How can a small protein hold a surface on which oily side chains sit among charged and polar ones? Burying the first kind is generally favorable, but the second kind need new partners when they lose their water. That is the problem posed by this cyclic nucleotide-binding domain-containing protein from Limnohabitans, which is approached here with a 93-residue helical minibinder. Every structure and every effect on binding comes from computation, not experiment.

Target: MSSTFDEIKLEEGQILFKAGEPADKLYFIQSGTIRMADKNTGAVFATLKEGDSFGEQAMLQGGIRGATALAGEGTVLLEITAEGLRGLLKTASPILTAVFEAMMLQQNMQNALRTKA

Starting binder: LSAAEEIAILVKELHALVKKVRKRAKRVQKKTKDKELKGLAKEMRKVLKKIGNAGDLIEASKELSVKDKFPLLDIFLISTNRFDENLTEIEAL

The binder's second helix lies along a helical stretch of the target, while its third also reaches the target's strands and N-terminal loop. All mutations are in the binder. Each variant is made from, and compared with, the baseline, meaning the best design so far.

Problem: Would I75M/N86T be preferred over the baseline for engaging the target?

Solution: No, the baseline is predicted to bind better. In the third helix, Ile75 rests against target Phe5, Phe28 and Leu78, and methionine exchanges Phe5 for Val99. Thr86 adds a hydrogen bond to target Gln110 but gives up Leu113. Either lost nonpolar contact could be responsible.

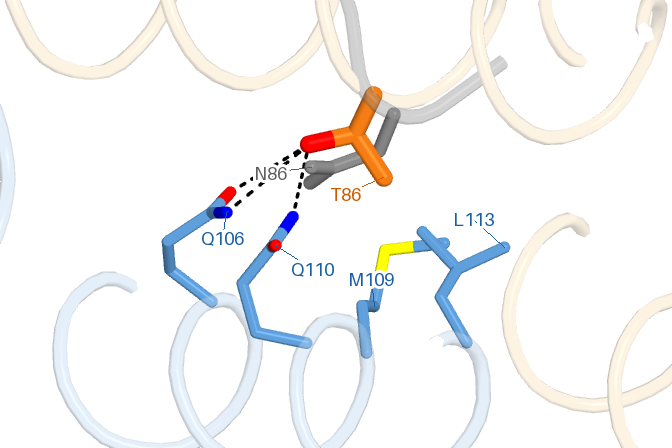
N86T near target Gln106, Met109, Gln110 and Leu113, with the old side chain gray, the new one orange and the target blue. In every panel, a dashed line is a polar contact in that particular model; only those that persist from model to model count as bonds in the text.

Problem: Is L72M/I75A predicted to harm or help the complex?

Solution: Harm it, and greatly. Leu72 contacts target Phe5 and Ile95, whereas methionine only grazes Ile95. Ala75 has no lasting contact, and binder Asp68 loses its hydrogen bonds to target Thr4. Together the mutations probably leave a hydrophobic patch poorly covered.

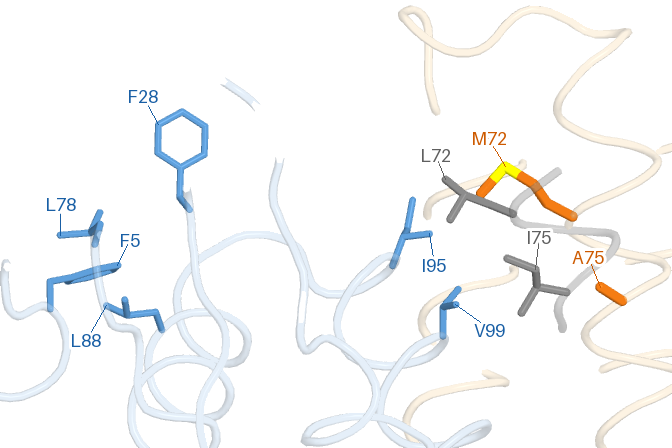
L72M/I75A with target Phe5, Phe28, Leu78 and Ile95.

Problem: How does E43D/P71G compare with the baseline in predicted affinity?

Solution: It matches the baseline closely. Asp43, in the second helix, largely withdraws from target Leu105 but also escapes the nearby like charge of Glu101. Gly71 gives up most of proline's contact with target Phe5 and Leu78. These losses may be minor, or offset by a new salt bridge from binder Lys67 to target Asp6.

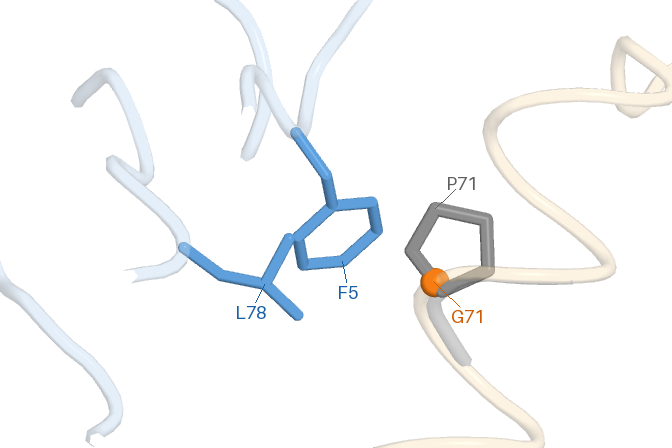
P71G beside target Phe5 and Leu78.

Problem: Is L40S/R82K expected to be a stronger binder?

Solution: No, it is predicted to bind about as well. Ser40 keeps target Met109 but loses Asn108. Arg82 forms a salt bridge with target Asp52 and hydrogen bonds to Gln106 and the Glu50 backbone, while lysine merely leans on Glu50. That network may be worth less than it appears, perhaps because arginine also sits near the positive target Lys49.

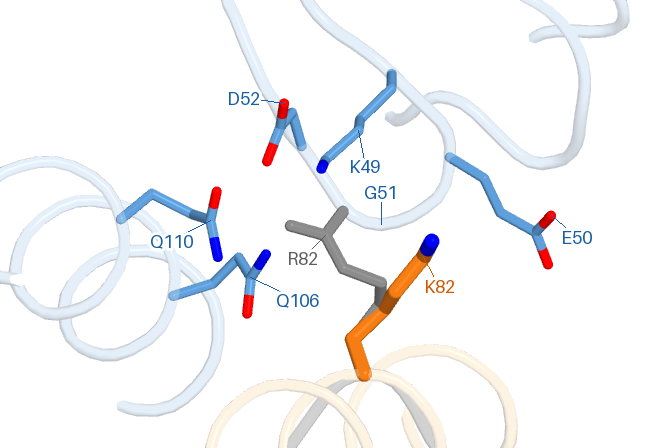
R82K among target Lys49, Glu50, Asp52 and Gln106.

Problem: Does F76K/E85Y represent an improvement in predicted binding?

Solution: No, a large regression, and the variant cannot be placed reliably on the target. In the baseline, Phe76 lies against target Ile95, Ala98 and Val99, and Glu85 pairs with target Lys49. Putting a charge on that oily patch is a plausible cause, although the salt bridge is removed too.

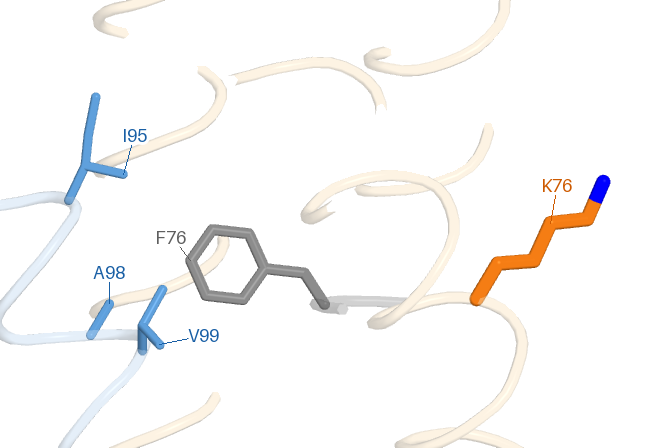
F76K, laid onto the earlier design's pose, with target Ile95, Ala98 and Val99.

Problem: Would F76N/E85S be preferred over the baseline?

Solution: No, the prediction favors the baseline. Small, polar Asn76 only brushes target Val99, and Ser85 has no lasting contact to replace the salt bridge with target Lys49. The loss of the ring's nonpolar surface probably matters, but again both positions change together.

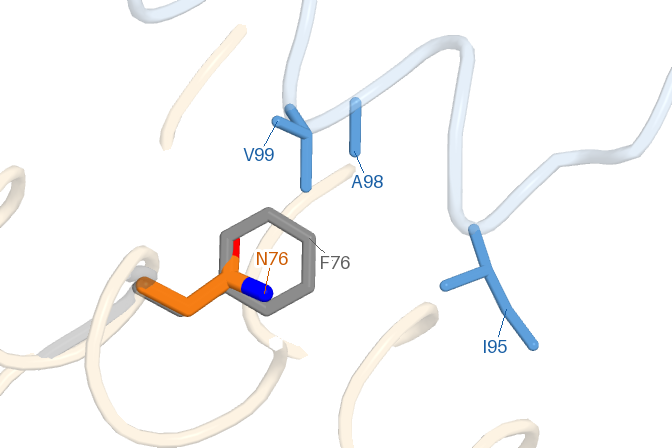
F76N facing target Ile95, Ala98 and Val99.

Problem: Is I75K/N86R harmful or helpful to the modelled complex?

Solution: Very harmful. Arg86 trades target Leu113 for Gln110 and gains a salt bridge to Asp52. Lys75 leaves target Phe5 and lies among Phe28, Leu78, Val99 and Met103, while binder Asp68 releases target Thr4. The cost of burying lysine's charge may outweigh the new ion pair.

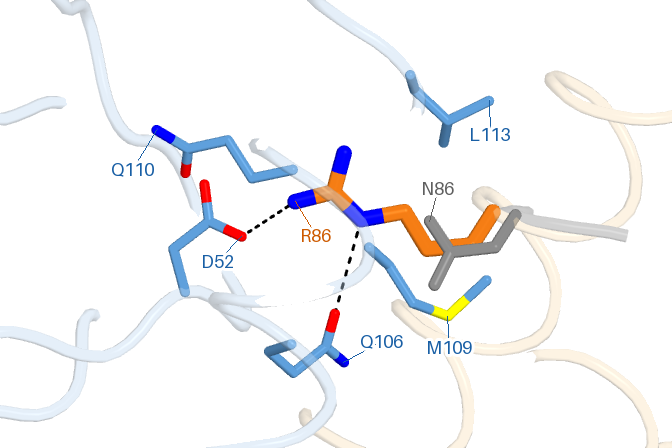
N86R with target Asp52, Gln106, Met109 and Gln110.

Problem: How does the predicted affinity of I75W/L93A compare with the baseline's?

Solution: It falls far short. Trp75 keeps target Phe28 but swaps Phe5 and Leu78 for Val99, Ala102 and Met103, and the hydrogen bonds to target Thr4 disappear. Ala93, at the binder's end, loses target Lys116. Tryptophan is hydrophobic, so any fault at position 75 is likely one of shape.

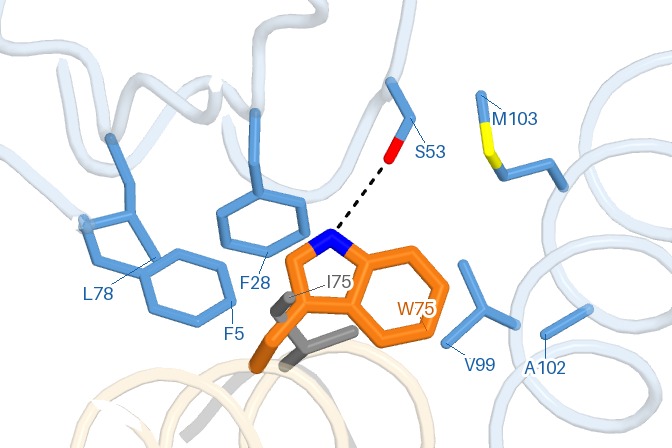
I75W amid target Phe5, Phe28, Leu78, Val99 and Met103.

Problem: Is E36M/D68E a stronger binder in the model?

Solution: No, it is about equal. Met36 keeps target Ala112 but cannot form glutamate's salt bridge with Lys116. The longer Glu68 retains target Phe5 without hydrogen bonding to Thr4. Both polar links seem dispensable, so the loss of the Thr4 bonds alone is unlikely to explain the earlier declines.

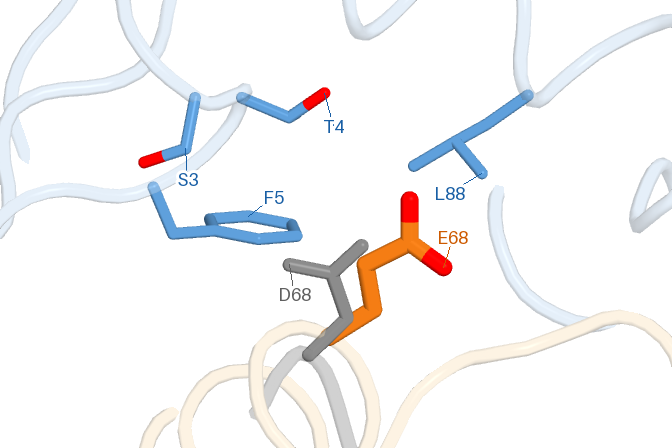
D68E next to target Thr4 and Phe5.

Problem: Does M44R/N86H improve predicted binding?

Solution: No, it is a severe regression, with no trustworthy model of the complex. Baseline Met44, in the second helix, touches target Leu105, and Asn86 hydrogen bonds to target Gln106. A charge against leucine or a ring in place of the small amide could each disturb the fit.

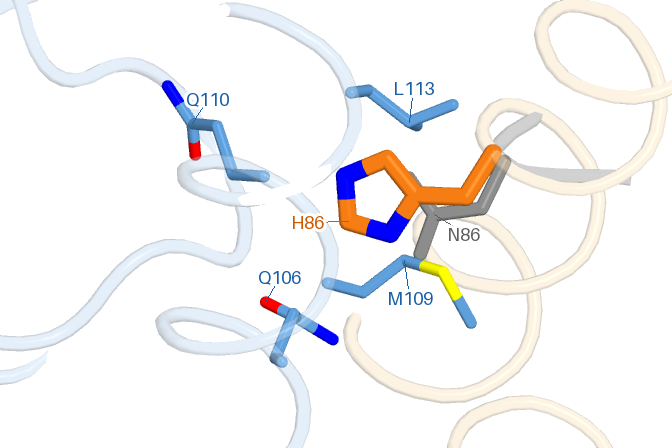
N86H with target Gln106, Met109, Gln110 and Leu113.

Problem: Would I75F/R82K be preferred for engaging the target?

Solution: No, the baseline binds better in the prediction. Phe75 abandons all of isoleucine's partners for target Val99, Ala102 and Met103, and Lys82 only skims target Gln106. Because R82K was tolerated alongside L40S, suspicion falls mainly on I75F. Every replacement of Ile75 so far loses target Phe5.

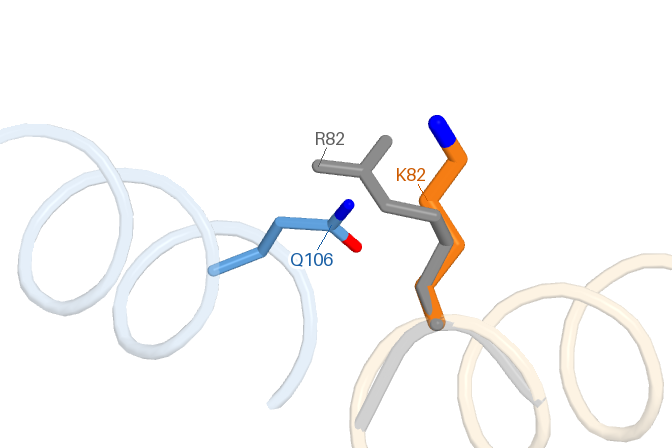
R82K near target Gln106, with the old binder laid onto the new pose.

Problem: Is M44D/I51N expected to harm or help the complex?

Solution: Harm it badly, and no dependable binding arrangement emerges. Met44 normally meets target Leu105, while Ile51 lightly touches target Ala98 and Ala102. Making both polar probably spoils the second helix's oily face, and might also loosen the binder's own core.

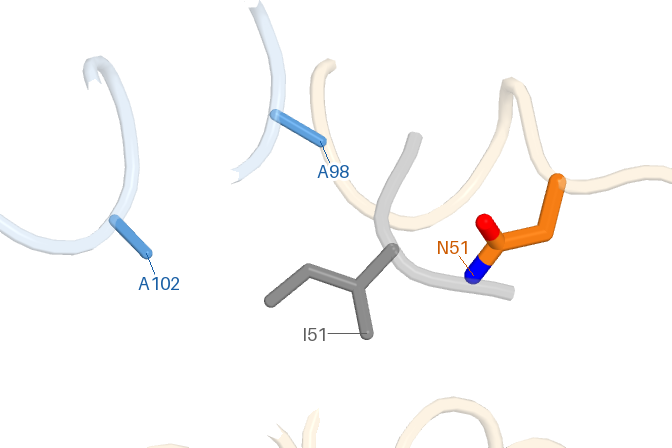
I51N, laid onto the earlier design's pose, near target Ala98 and Ala102.

Problem: Where does L64W/S79Y stand against the baseline in computed affinity?

Solution: It falls short. Both original residues make only glancing contact. Trp64, in a loop, now presses on target Leu88 and Ile95, and Tyr79 reaches target Phe28, Ala102, Met103 and Gln106 and hydrogen bonds to Ser53. However, binder Pro71 and Ile78 lose contacts, suggesting that the added bulk displaces the third helix.

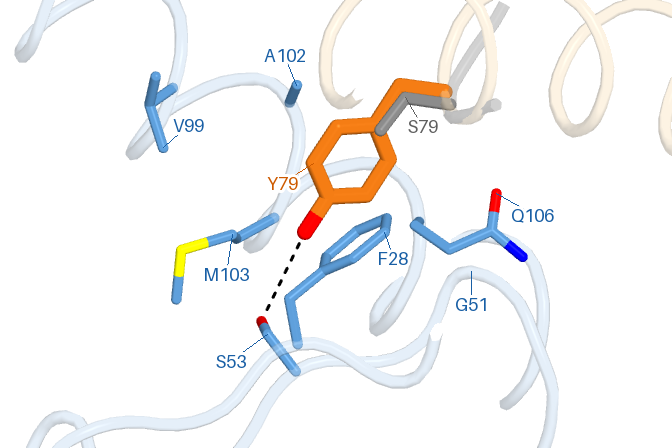
S79Y with target Phe28, Ser53, Ala102, Met103 and Gln106.

Problem: Is A54I/L72W predicted to be a stronger binder?

Solution: No, a weaker one. Both keep their old partners, with Ile54 adding target Pro94 and Trp72 adding target Leu96 and Val99. Meanwhile, binder Leu57 loses target Ile95, and binder Asp68 loses Phe5 and a hydrogen bond to Thr4. The larger side chains may crowd an already filled region.

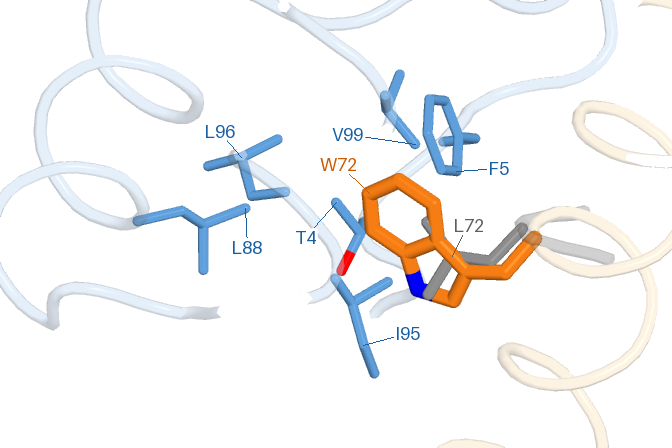
L72W among target Phe5, Ile95, Leu96 and Val99.

Problem: Does E63H/E89L represent an improvement?

Solution: No, predicted binding is neither better nor worse. His63, in a loop, makes fuller contact with target Thr91, and Leu89 meets target Leu113 just as glutamate does. Both positions probably lie at the rim, where a change of chemistry matters less.

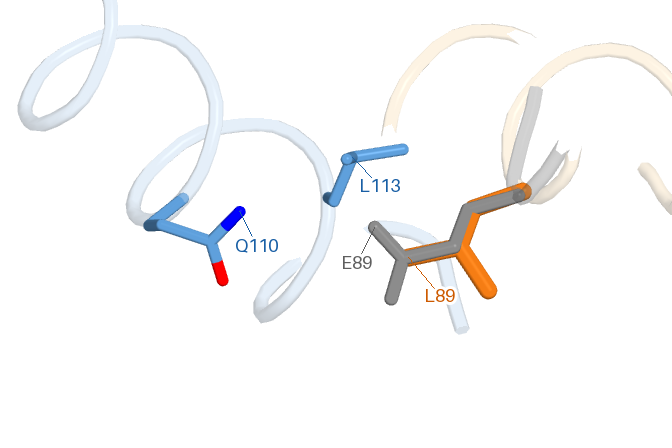
E89L beside target Gln110 and Leu113.

Problem: Would D74Q/F76W be preferred over the baseline?

Solution: No, the baseline is predicted to bind better. Gln74 touches target Gln30 but lacks aspartate's hydrogen bond to it. Trp76 keeps phenylalanine's partners, yet binder Ala54 loses target Ile95. The missing bond or the oversized ring could account for the decline.

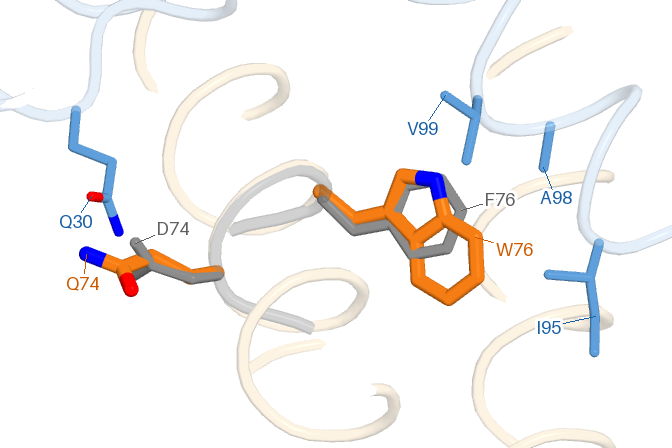
D74Q/F76W with target Gln30, Ile95, Ala98 and Val99.

Problem: Is E63K/V66T harmful or helpful to the modelled complex?

Solution: Helpful, and this variant becomes the baseline. Position 63 reverses its charge but still only grazes target Thr91. Position 66, in the third helix, has no persistent target contact as either valine or threonine. The contacts do not explain the gain, and neither mutation can be credited alone.

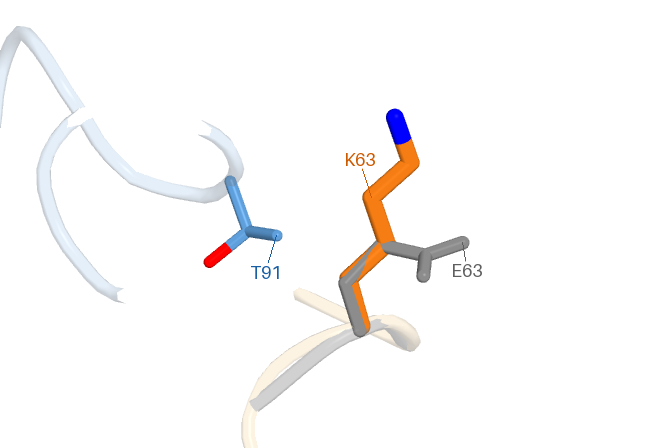
E63K near target Thr91.

Problem: How does P71E/F76Y compare with this baseline in predicted affinity?

Solution: It falls far short. Glu71 loses target Phe5 and Leu78. Tyr76 keeps target Ala98 and Val99, but hydrogen bonds to the Ile95 backbone in place of the old nonpolar contact. Since glycine was tolerated at 71, the added charge or tyrosine's hydroxyl is a likelier cause than the absence of proline.

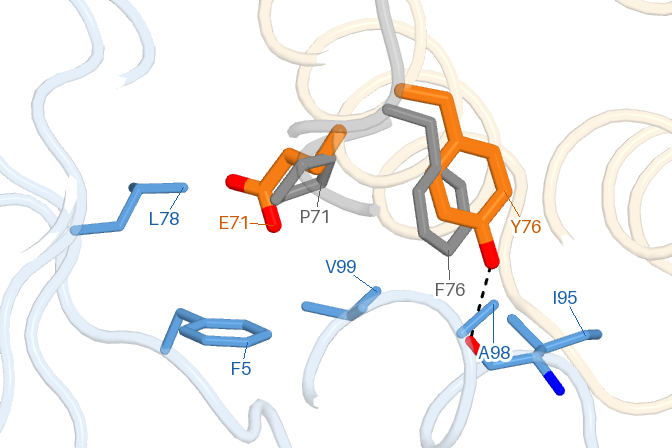
P71E/F76Y with target Phe5, Leu78, Ile95, Ala98 and Val99.

Problem: Is T32I/T80V expected to be a stronger binder?

Solution: Yes, stronger, and it becomes the baseline. Neither loop position 32 nor third-helix position 80 has lasting target contact, before or after. Elsewhere, binder Met44 gains target Met109 as Ile90 loses it, and binder Arg82 drops its hydrogen bond to target Gln106. The neutral E63H/E89L variant shows those same shifts, so they are a poor explanation. The more hydrophobic side chains may instead steady the binder itself.

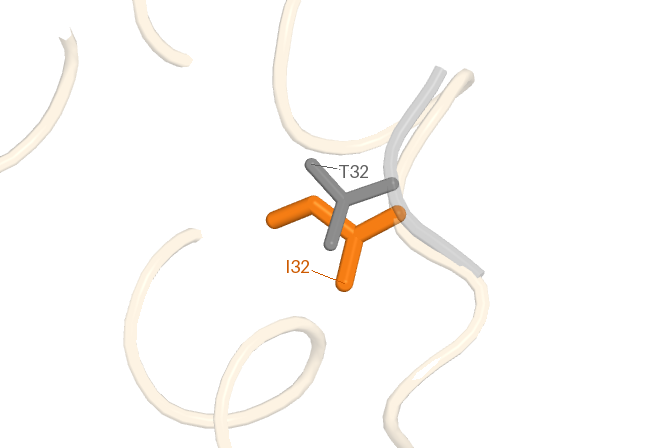
T32I, with no target residue close enough to be drawn.

The best design overall carries T32I/E63K/V66T/T80V and is predicted to bind far better than the start, with a confidently modelled interface.

Final binder: LSAAEEIAILVKELHALVKKVRKRAKRVQKKIKDKELKGLAKEMRKVLKKIGNAGDLIEASKKLSTKDKFPLLDIFLISVNRFDENLTEIEAL

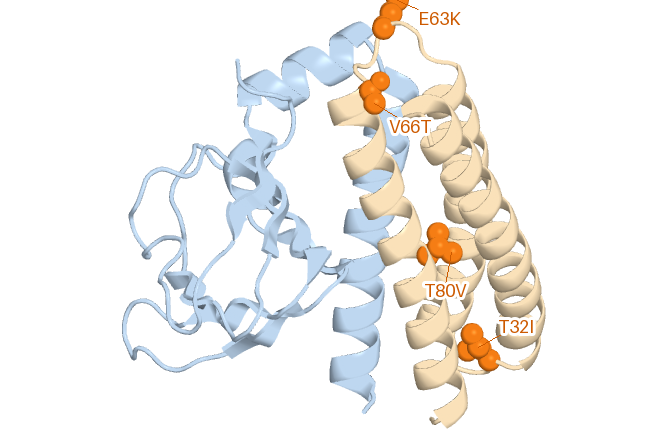
The final complex, with the target pale blue, the binder pale orange and the side chains that differ from the start as orange spheres.

What does this target want? The predictions favor a closely fitted nonpolar center, although paired mutations leave each residue's share uncertain. They favor branched aliphatic binder residues at Leu72 and Ile75, against target Phe5 and its neighbors, and a plain aromatic ring at Phe76, against target Ile95, Ala98 and Val99. They also favor uncharged, oily Met44 and Ile51 facing the target helix, and keeping the small amide of Asn86 beside target Gln106. Binder positions 36, 40, 43, 63, 68, 82 and 89 appear more forgiving.

The predictions disfavor putting charge or polarity into that center, trimming its side chains, or enlarging them for the sake of extra contacts. The predicted gains come from leaving the center intact and changing positions at or beyond its edge.